Researcher: The target is an HhH-GPD domain-containing protein from Glycine subgen. Soja: MSLLALLQDDKLEQESPEPVLDGLVRTVLSQNTTEANSQKAFASLKSSFPSWEHVLCAESKDVENVIRCGGLAPTKASCIKNVLRCLRERRGELCLEYLRDLSIDEIKAEISLVPKW

The starting nanobody, numbered sequentially along its chain, is: QVQLVESGGGLVQAGGSLRLSCAASGFTFSDYSSWWYRQAPGKEREWVAAISSSGSEIWYADSVKGRFTISRDNAKNTVYLQMNSLKPEDTAVYYCNVDKFRGYGPYDSYWGQGTQVTVSA

Structure prediction before any mutation:
């Protein structure tokens, strides 16, 4: 799974008013599973953790358990936590809204700094 | 009865240090992640530092990185915030918060009453 492709596709479509980070996580959870299962996994994640900071601070196993119905839980949990770590370390807040204001080339440059996992 | 009691706040000059403690009782502290939040007058509460239940994950807000250190002692049911190189903008009420992942549904979450930290120029 290429995180760069997921970030780029989600931003370019801009089909939802939801926060960009939520959309990215939803896209990660949708890989290799049904829409019903991915929606359930996302809903479970949002109901289990009050914020992305809580997901970042959680034990990885807890995140895996919450999203297990979506399949590939260890890989998806690792991907989500890596995105959150990179975002915290680089920008100091767990927010991708600034991507809405960037050109396609700027977005490509920005997401090349995020681990491919 | 669940209790979280913060201590260690006070008045300190810029550049000084304080160590905050949060003593927990009435629950299994080692199951909970621990957080420090702060709220300055006229501002929304913001998280400052977080440590997972085992201590394996530790995170800081950018404004305090390199100056503040969170730690926990599960044997003493206590979480600490060592605050060095304090600045006037660190002036706030500091709150201890703990959260427990439940596996399904909402968290168990508890808050202390807060301790005032005032940093004079």
């Amino acid at each position: 799974m290429s995180l760069l492709a997921l970030l780029q596709d989600d931003k370019l479509e801009q089909e939802s008013p939801e926060p960009v980070l939520d959309g990215l996580v939803r896209t990660v959870l949708s890989q290799n599973t049904t829409e019903a299962n991915s929606q359930k996994a996302f809903a479970s994640l949002k109901s289990s953790f009050p914020s992305w900071e809580h997901v970042l601070c959680a034990e990885s196993k807890d995140v895996e358990n919450v999203i297990r119905c979506g399949g590939l839980a260890p890989t998806k949990a690792s991907c989500i936590k890596n995105v959150l770590r990179c975002l915290r370390e680089r920008r100091g807040e767990l927010c991708l809204e600034y991507l809405r204001d960037l050109s396609i080339d700027e977005i490509k440059a920005e997401i090349s700094l995020v681990p491919k996992w | 009865q669940v209790q979280l009691v913060e201590s260690g706040g006070g008045l300190v000059q810029a550049g000084g240090s304080l160590r905050l403690s949060c003593a927990a009782s009435g629950f299994t502290f080692s199951d909970y992640s621990s957080w420090w939040y702060r709220q300055a007058p006229g501002k929304e509460r913001e998280w400052v530092a977080a440590i997972s239940s085992s201590g394996s994950e530790i995170w800081y807000a950018d404004s305090v990185k390199g100056r503040f250190t969170i730690s926990r002692d599960n044997a003493k049911n206590t979480v600490y915030l060592q605050m060095n190189s304090l600045k006037p903008e660190d002036t706030a009420v500091y709150y201890c918060n703990v959260d427990k992942f439940r596996g399904y549904g909402p968290y168990d979450s508890y808050w202390g009453q807060g301790t005032q930290v005032t940093v004079s120029a």

Modeller: Every structure and effect on binding here comes from computation, not experiment.

Researcher: The binder's Ile51 and Gly105 graze target Cys57 and Ser47, respectively. Do Ile51 to Val and Gly105 to Ala improve or worsen binding?

Modeller: They worsen predicted binding greatly, leaving no reliable pose. Such light contacts don't explain that. The starting design remains the parent sequence, the best so far.

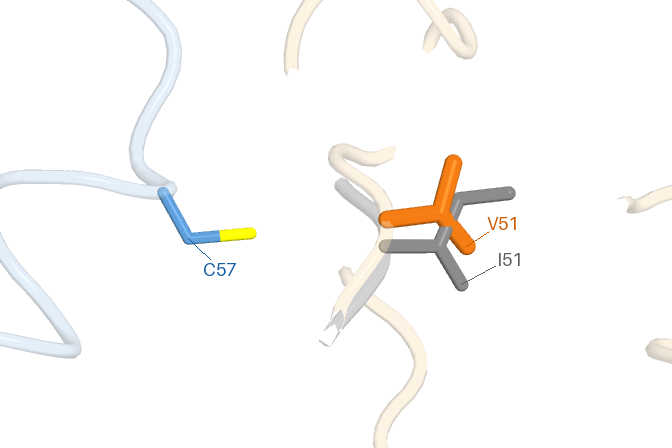
Ile51 to Val near target Cys57, with the old side chain gray, the new orange and the target blue. Dashes in these pictures mark polar contacts in a single prediction; the text goes by what most predictions agree on, which may be fewer bonds.

Researcher: Binder Asp99 hydrogen-bonds to target His54, while Tyr107 lies against target Phe49, Pro50 and His54. Is binding diminished with Asp99 to Asn and Tyr107 to Arg?

Modeller: No, it is predicted to be enhanced, and both mutations enter the parent sequence. Asn99 only brushes His54 and Arg107 keeps just Pro50, but binder Asp62 gains a salt bridge to target Arg88. Making CDR3 more positive may suit the acidic residues around this site.

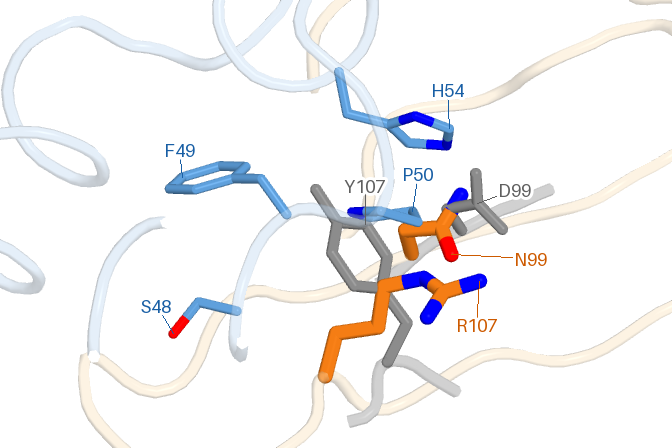
Asp99 to Asn and Tyr107 to Arg, with target Ser48, Phe49, Pro50 and His54.

Researcher: Binder Trp35 covers target Glu53, His54 and Cys57; Gly103 skims target Ser44, Asn65 and Val66. Should Trp35 to Asn with Gly103 to Tyr increase affinity?

Modeller: No, a large decrease is expected, with no credible pose. Losing the broad indole could hollow out the interface, though tyrosine might also crowd the loop.

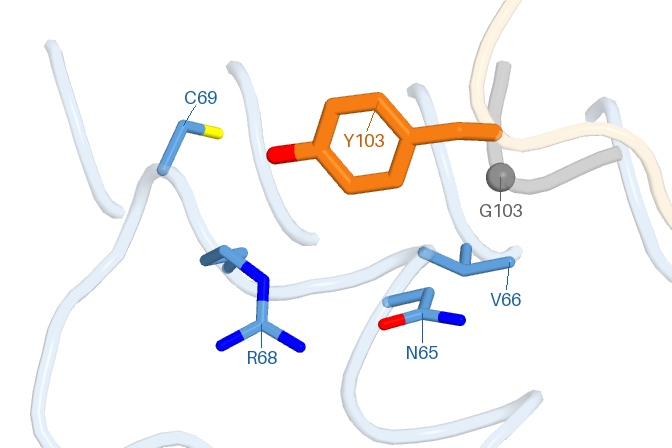
Gly103 to Tyr, overlaid on the earlier pose, with target Asn65, Val66, Arg68 and Cys69.

Researcher: Binder Ser53 and Ser56 both hydrogen-bond to target Glu59. Assess whether Ser53 to Arg and Ser56 to Gly damage binding.

Modeller: They don't; predicted binding is about level, and the parent sequence stays. Arg53 rests on Glu59 and pairs with target Asp62, while Gly56 hardly reaches Glu59 and the bridge to target Arg88 disappears. Gains and losses may cancel.

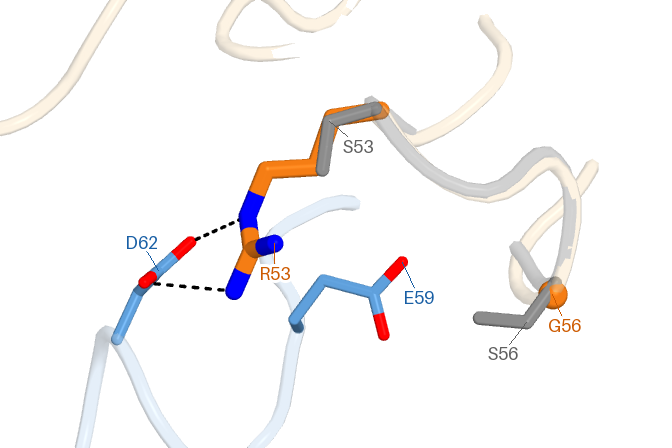
Ser53 to Arg and Ser56 to Gly, with target Glu59 and Asp62.

Researcher: Binder Glu57 touches target Cys57 and forms salt bridges with Lys81 and Arg85. Is binding better or worse with Glu57 to Ile, plus Trp35 to Tyr over target Glu53, His54 and Cys57?

Modeller: Far worse in the prediction, with no dependable pose. Isoleucine cannot pair with positive charges and tyrosine covers less than tryptophan; either could be responsible.

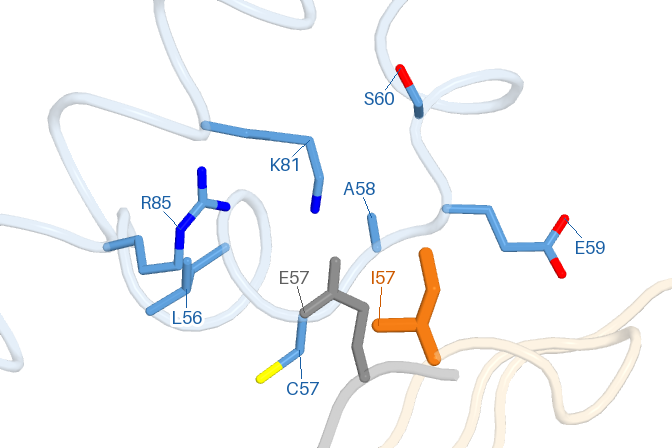
Glu57 to Ile, with target residues including Cys57, Lys81 and Arg85.

Researcher: Binder Gly55 and Pro106 just reach target Glu59 and Ser47, respectively. Do Gly55 to Ser and Pro106 to Tyr diminish binding?

Modeller: No, modelled binding is enhanced, and both are carried forward. Ser55 still only grazes Glu59 and Tyr106 finds no lasting partner, but the backbone of binder Ser53 now hydrogen-bonds to Glu59. The benefit may come through loop shape.

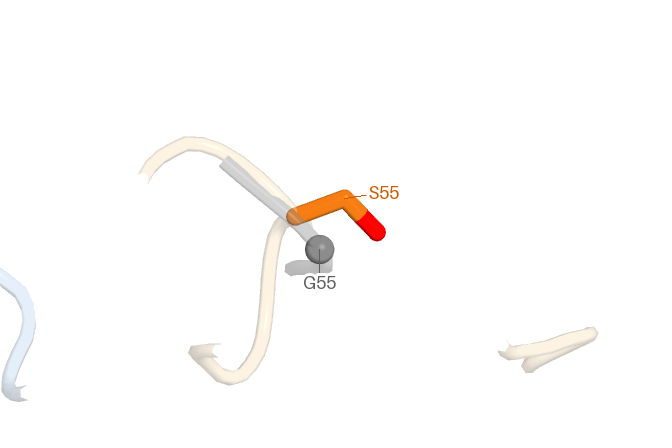
Gly55 to Ser, with no target residue near enough to draw.

Researcher: Binder Phe101 sits against target Ser48, Phe49 and His54, and Arg107 against Pro50. Would Phe101 to Tyr with Arg107 to Tyr raise affinity?

Modeller: No, a decrease is expected. Tyr101 lies on target Ser48, Asp62 and Val66, while Tyr107 spreads over Phe49, Pro50 and His54. Binder Tyr60 loses its backbone hydrogen bond to target Arg88, so the added packing may cost contact elsewhere.

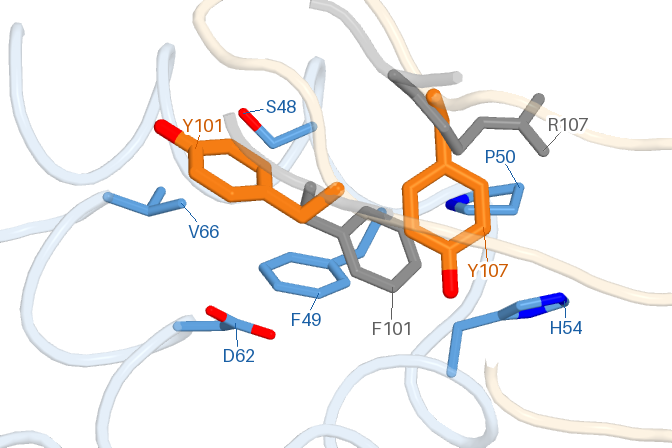
Phe101 to Tyr and Arg107 to Tyr, with target Ser48, Phe49, Pro50, His54, Asp62 and Val66.

Researcher: Binder Trp35 and Phe101 share target His54, Trp35 also covering Glu53 and Cys57, and Phe101 covering Ser48 and Phe49. Assess whether Trp35 to Ile and Phe101 to Ser damage binding.

Modeller: They do; predicted binding suffers. Ile35 keeps Glu53 and His54 but loses Cys57, and Ser101 scarcely meets the target. Binder Asn97 gains a hydrogen bond to His54, apparently too little to replace the aromatic surfaces.

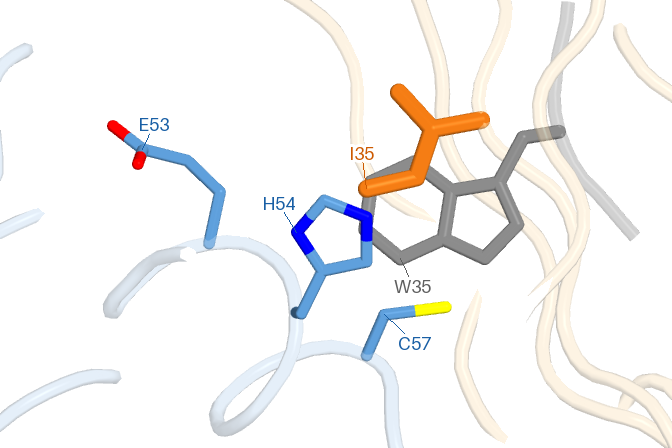
Trp35 to Ile, with target Glu53, His54 and Cys57.

Researcher: Binder Ser56 hydrogen-bonds to target Glu59, and Gly105's backbone to target Ser48. Do Ser56 to Pro and Gly105 to Thr help or hurt?

Modeller: They hurt predicted binding badly, and no trustworthy pose emerges. Proline removes a hydroxyl and threonine adds a branch; both restrict the backbone and could distort their loops.

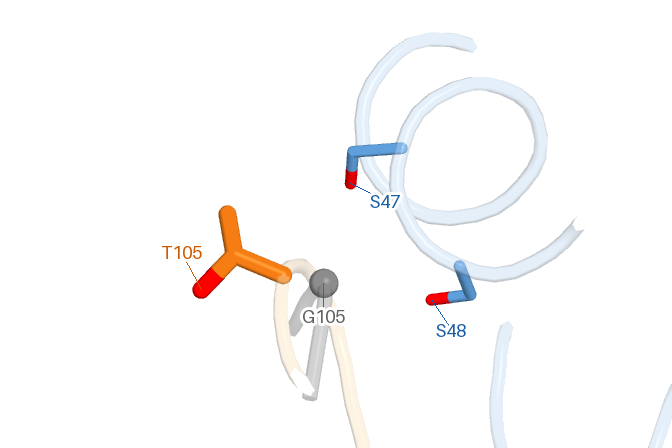
Gly105 to Thr, overlaid on the earlier pose, with target Ser47 and Ser48.

Researcher: Binder Trp59 spans target Leu56, Cys57, Arg85, Arg88 and Glu89, while Arg107 meets Pro50. Is binding diminished by Trp59 to Tyr and Arg107 to Leu?

Modeller: Yes, sharply, according to the prediction. Leu107 keeps Pro50, but Tyr59 holds only Leu56 and Cys57, and binder Ser52 and Ser53 lose hydrogen bonds to target Glu59. The larger indole probably matters for reaching the arginines' long side chains.

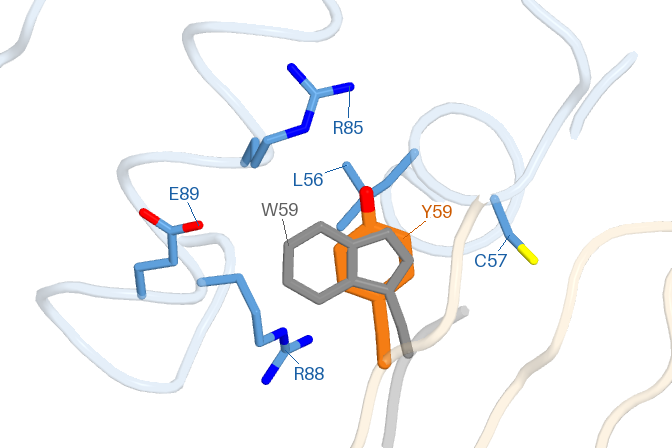
Trp59 to Tyr, with target Leu56, Cys57, Arg85, Arg88 and Glu89.

Researcher: Binder Tyr106 has no stable contact, and Arg107 touches target Pro50. Are Tyr106 to Leu and Arg107 to Tyr expected to increase affinity?

Modeller: No, a decrease is expected. Leu106 also lacks a partner. Tyr107 adds target Phe49 and His54, while binder Phe101 loses His54, suggesting that the rings compete for it.

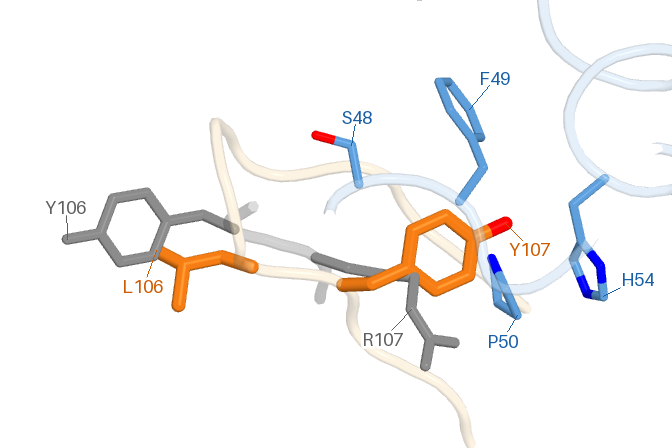
Tyr106 to Leu and Arg107 to Tyr, with target Ser48, Phe49, Pro50 and His54.

Researcher: Binder Glu57 pairs with target Lys81 and Arg85, and Tyr104's backbone bonds to target Ser44. Assess whether Glu57 to Ile with Tyr104 to His damages binding.

Modeller: It does; predicted binding suffers severely, with no convincing pose. Both candidates carrying Ile57 behave this way, which points toward the lost salt bridges without isolating them.

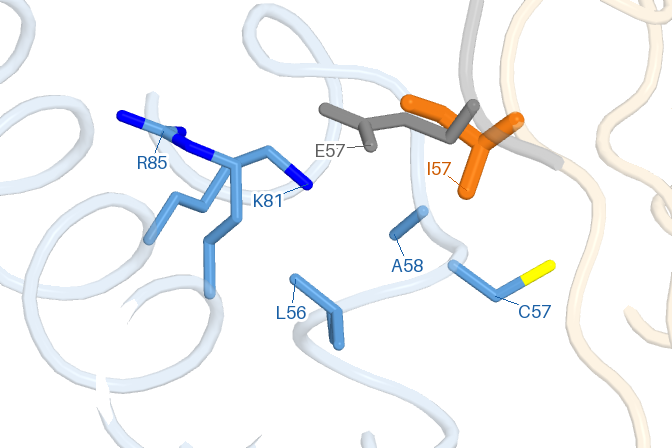
Glu57 to Ile, with target Leu56, Cys57, Ala58, Lys81 and Arg85.

Researcher: Binder Gly105 bonds through its backbone to target Ser48, and Arg107 rests on Pro50. Do Gly105 to Tyr and Arg107 to Tyr improve or worsen binding?

Modeller: They worsen it in the model. Tyr105 keeps the bond and adds packing against target Ser44 and Ser47. Tyr107 adds His54 and binder Phe101 again loses it, consistent with competition.

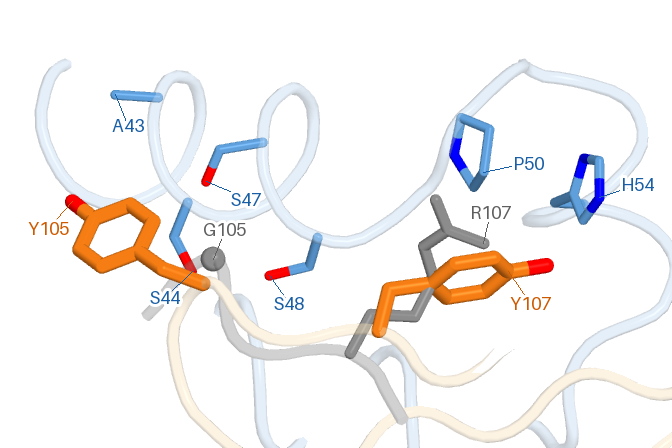
Gly105 to Tyr and Arg107 to Tyr, with target residues including Ser44, Ser47, Ser48, Pro50 and His54.

Researcher: Binder Ser52 and Ser56 each hydrogen-bond to target Glu59. Is binding diminished in the Ser52 to Val, Ser56 to Asp candidate?

Modeller: Yes, predicted binding falls steeply. Val52 leans on target Cys57, and Asp56 puts a negative charge beside Glu59. Exchanging hydrogen-bond donors for likely repulsion would explain the drop.

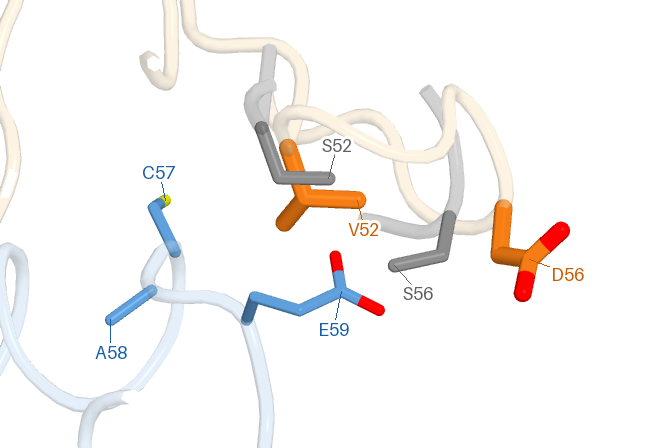
Ser52 to Val and Ser56 to Asp, with target Cys57, Ala58 and Glu59.

Researcher: Binder Ser34 has no regular target contact; Phe101 meets target Ser48, Phe49 and His54. Should Ser34 to Ala and Phe101 to Tyr increase affinity?

Modeller: Yes, an increase is expected, and both join the parent sequence. Ala34 stays off the target. Tyr101 nestles against Phe49, His54 and Ala58 and hydrogen-bonds to His54. That bond, absent when Tyr107 accompanied it, is a plausible cause, though Ala34 may contribute.

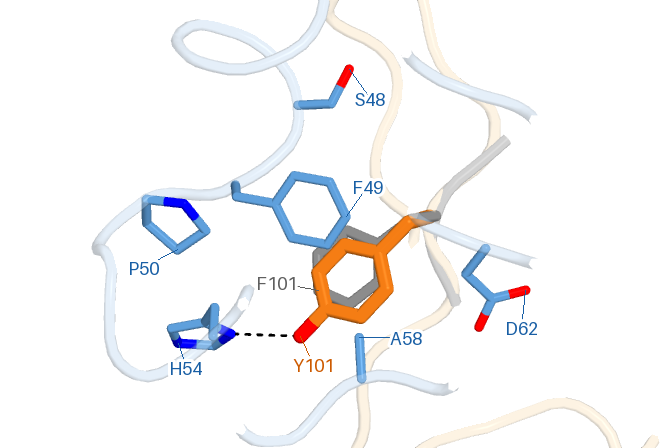
Phe101 to Tyr, with target Ser48, Phe49, Pro50, His54, Ala58 and Asp62.

Researcher: Binder Ser55 brushes target Glu59, and Asn99 brushes His54. Assess whether Ser55 to Gly and Asn99 to Gln damage binding.

Modeller: They do; computed binding suffers. Gly55 still grazes Glu59. The longer Gln99 presses on His54, perhaps displacing binder Tyr101, whose hydrogen bond there disappears.

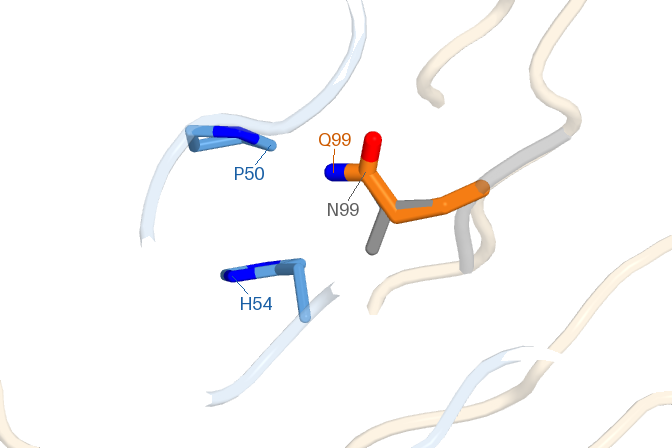
Asn99 to Gln, with target Pro50 and His54.

Researcher: Binder Trp35 covers target Glu53, His54 and Cys57, and Gly105's backbone bonds to Ser47 and Ser48. Do Trp35 to Phe and Gly105 to Ser improve or worsen binding?

Modeller: They worsen predicted binding markedly. Phe35 loses Glu53, Ser105 bonds only to Ser47, and binder Tyr60 and Asp62 release target Arg88. Either mutation might unsettle the wider fit.

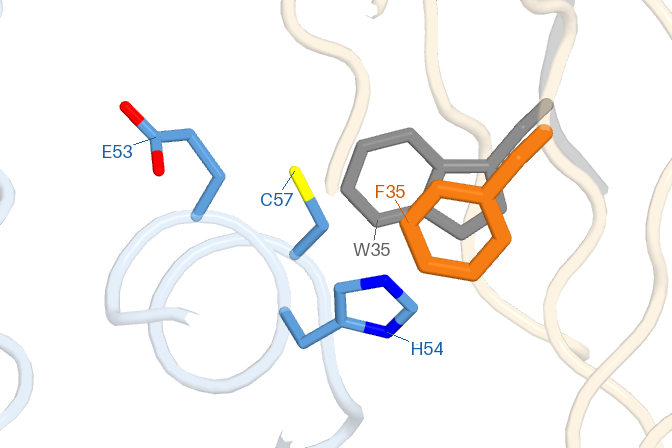
Trp35 to Phe, with target Glu53, His54 and Cys57.

Researcher: Binder Ser52 and Ser54 hydrogen-bond to target Glu59. Is binding diminished by Ser52 to His and Ser54 to Asn?

Modeller: Yes, heavily, as modelled. His52 bonds to the backbone of target Cys57 and lies against Ala58 and Glu59, while Asn54 loses steady contact. The pose shifts, suggesting that larger residues fit poorly around Glu59.

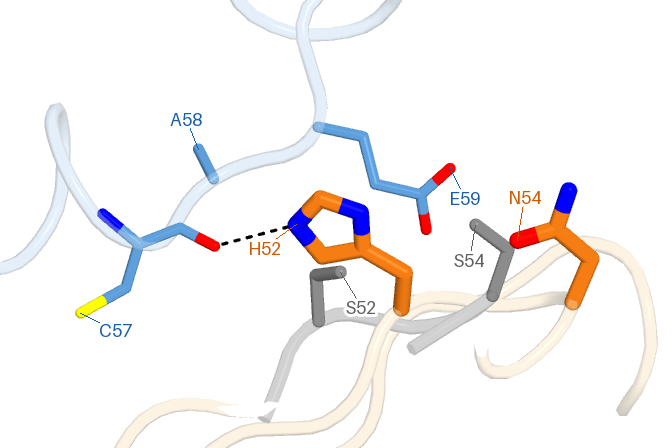
Ser52 to His and Ser54 to Asn, with target Cys57, Ala58 and Glu59.

Researcher: Which design is best overall?

Modeller: The one carrying Ser34 to Ala, Gly55 to Ser, Asp99 to Asn, Phe101 to Tyr, Pro106 to Tyr and Tyr107 to Arg. It has a confidently modelled interface and far better predicted binding than the start: QVQLVESGGGLVQAGGSLRLSCAASGFTFSDYSAWWYRQAPGKEREWVAAISSSSSEIWYADSVKGRFTISRDNAKNTVYLQMNSLKPEDTAVYYCNVNKYRGYGYRDSYWGQGTQVTVSA

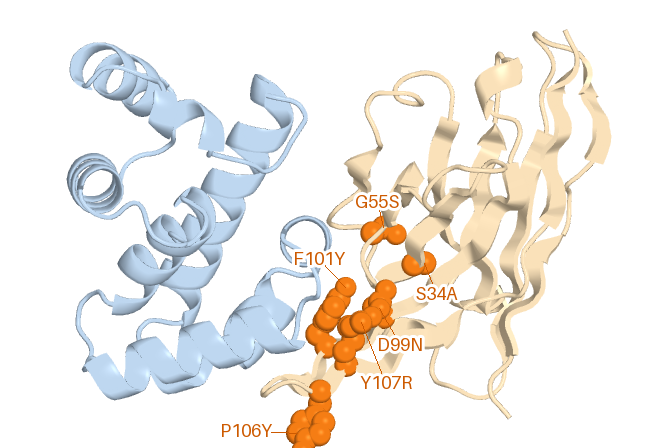
The final complex, target pale blue and binder pale orange, with changed side chains as orange spheres.

Researcher: What does this target want from a binder?

Modeller: The mutations come in pairs, so individual preferences are inferences. The predictions favor broad tryptophans at binder positions 35 and 59, the first over target Glu53, His54 and Cys57, the second reaching from Leu56 to Arg85 and Arg88. They favor small hydrogen-bond donors around target Glu59, especially binder Ser52 and Ser54, and an acid at binder position 57 facing Lys81 and Arg85. Binder Tyr60 and Asp62 hold target Arg88.

In CDR3, they favor Tyr101 bonding to target His54, a compact Asn99, Arg107 on Pro50, and Gly105 with its backbone against Ser47 and Ser48. They disfavor smaller replacements for the tryptophans, a hydrophobic residue at binder position 57, negative charge beside target Glu59, any tested side chain at 105, and tyrosine at 107, even though it touches more of the target.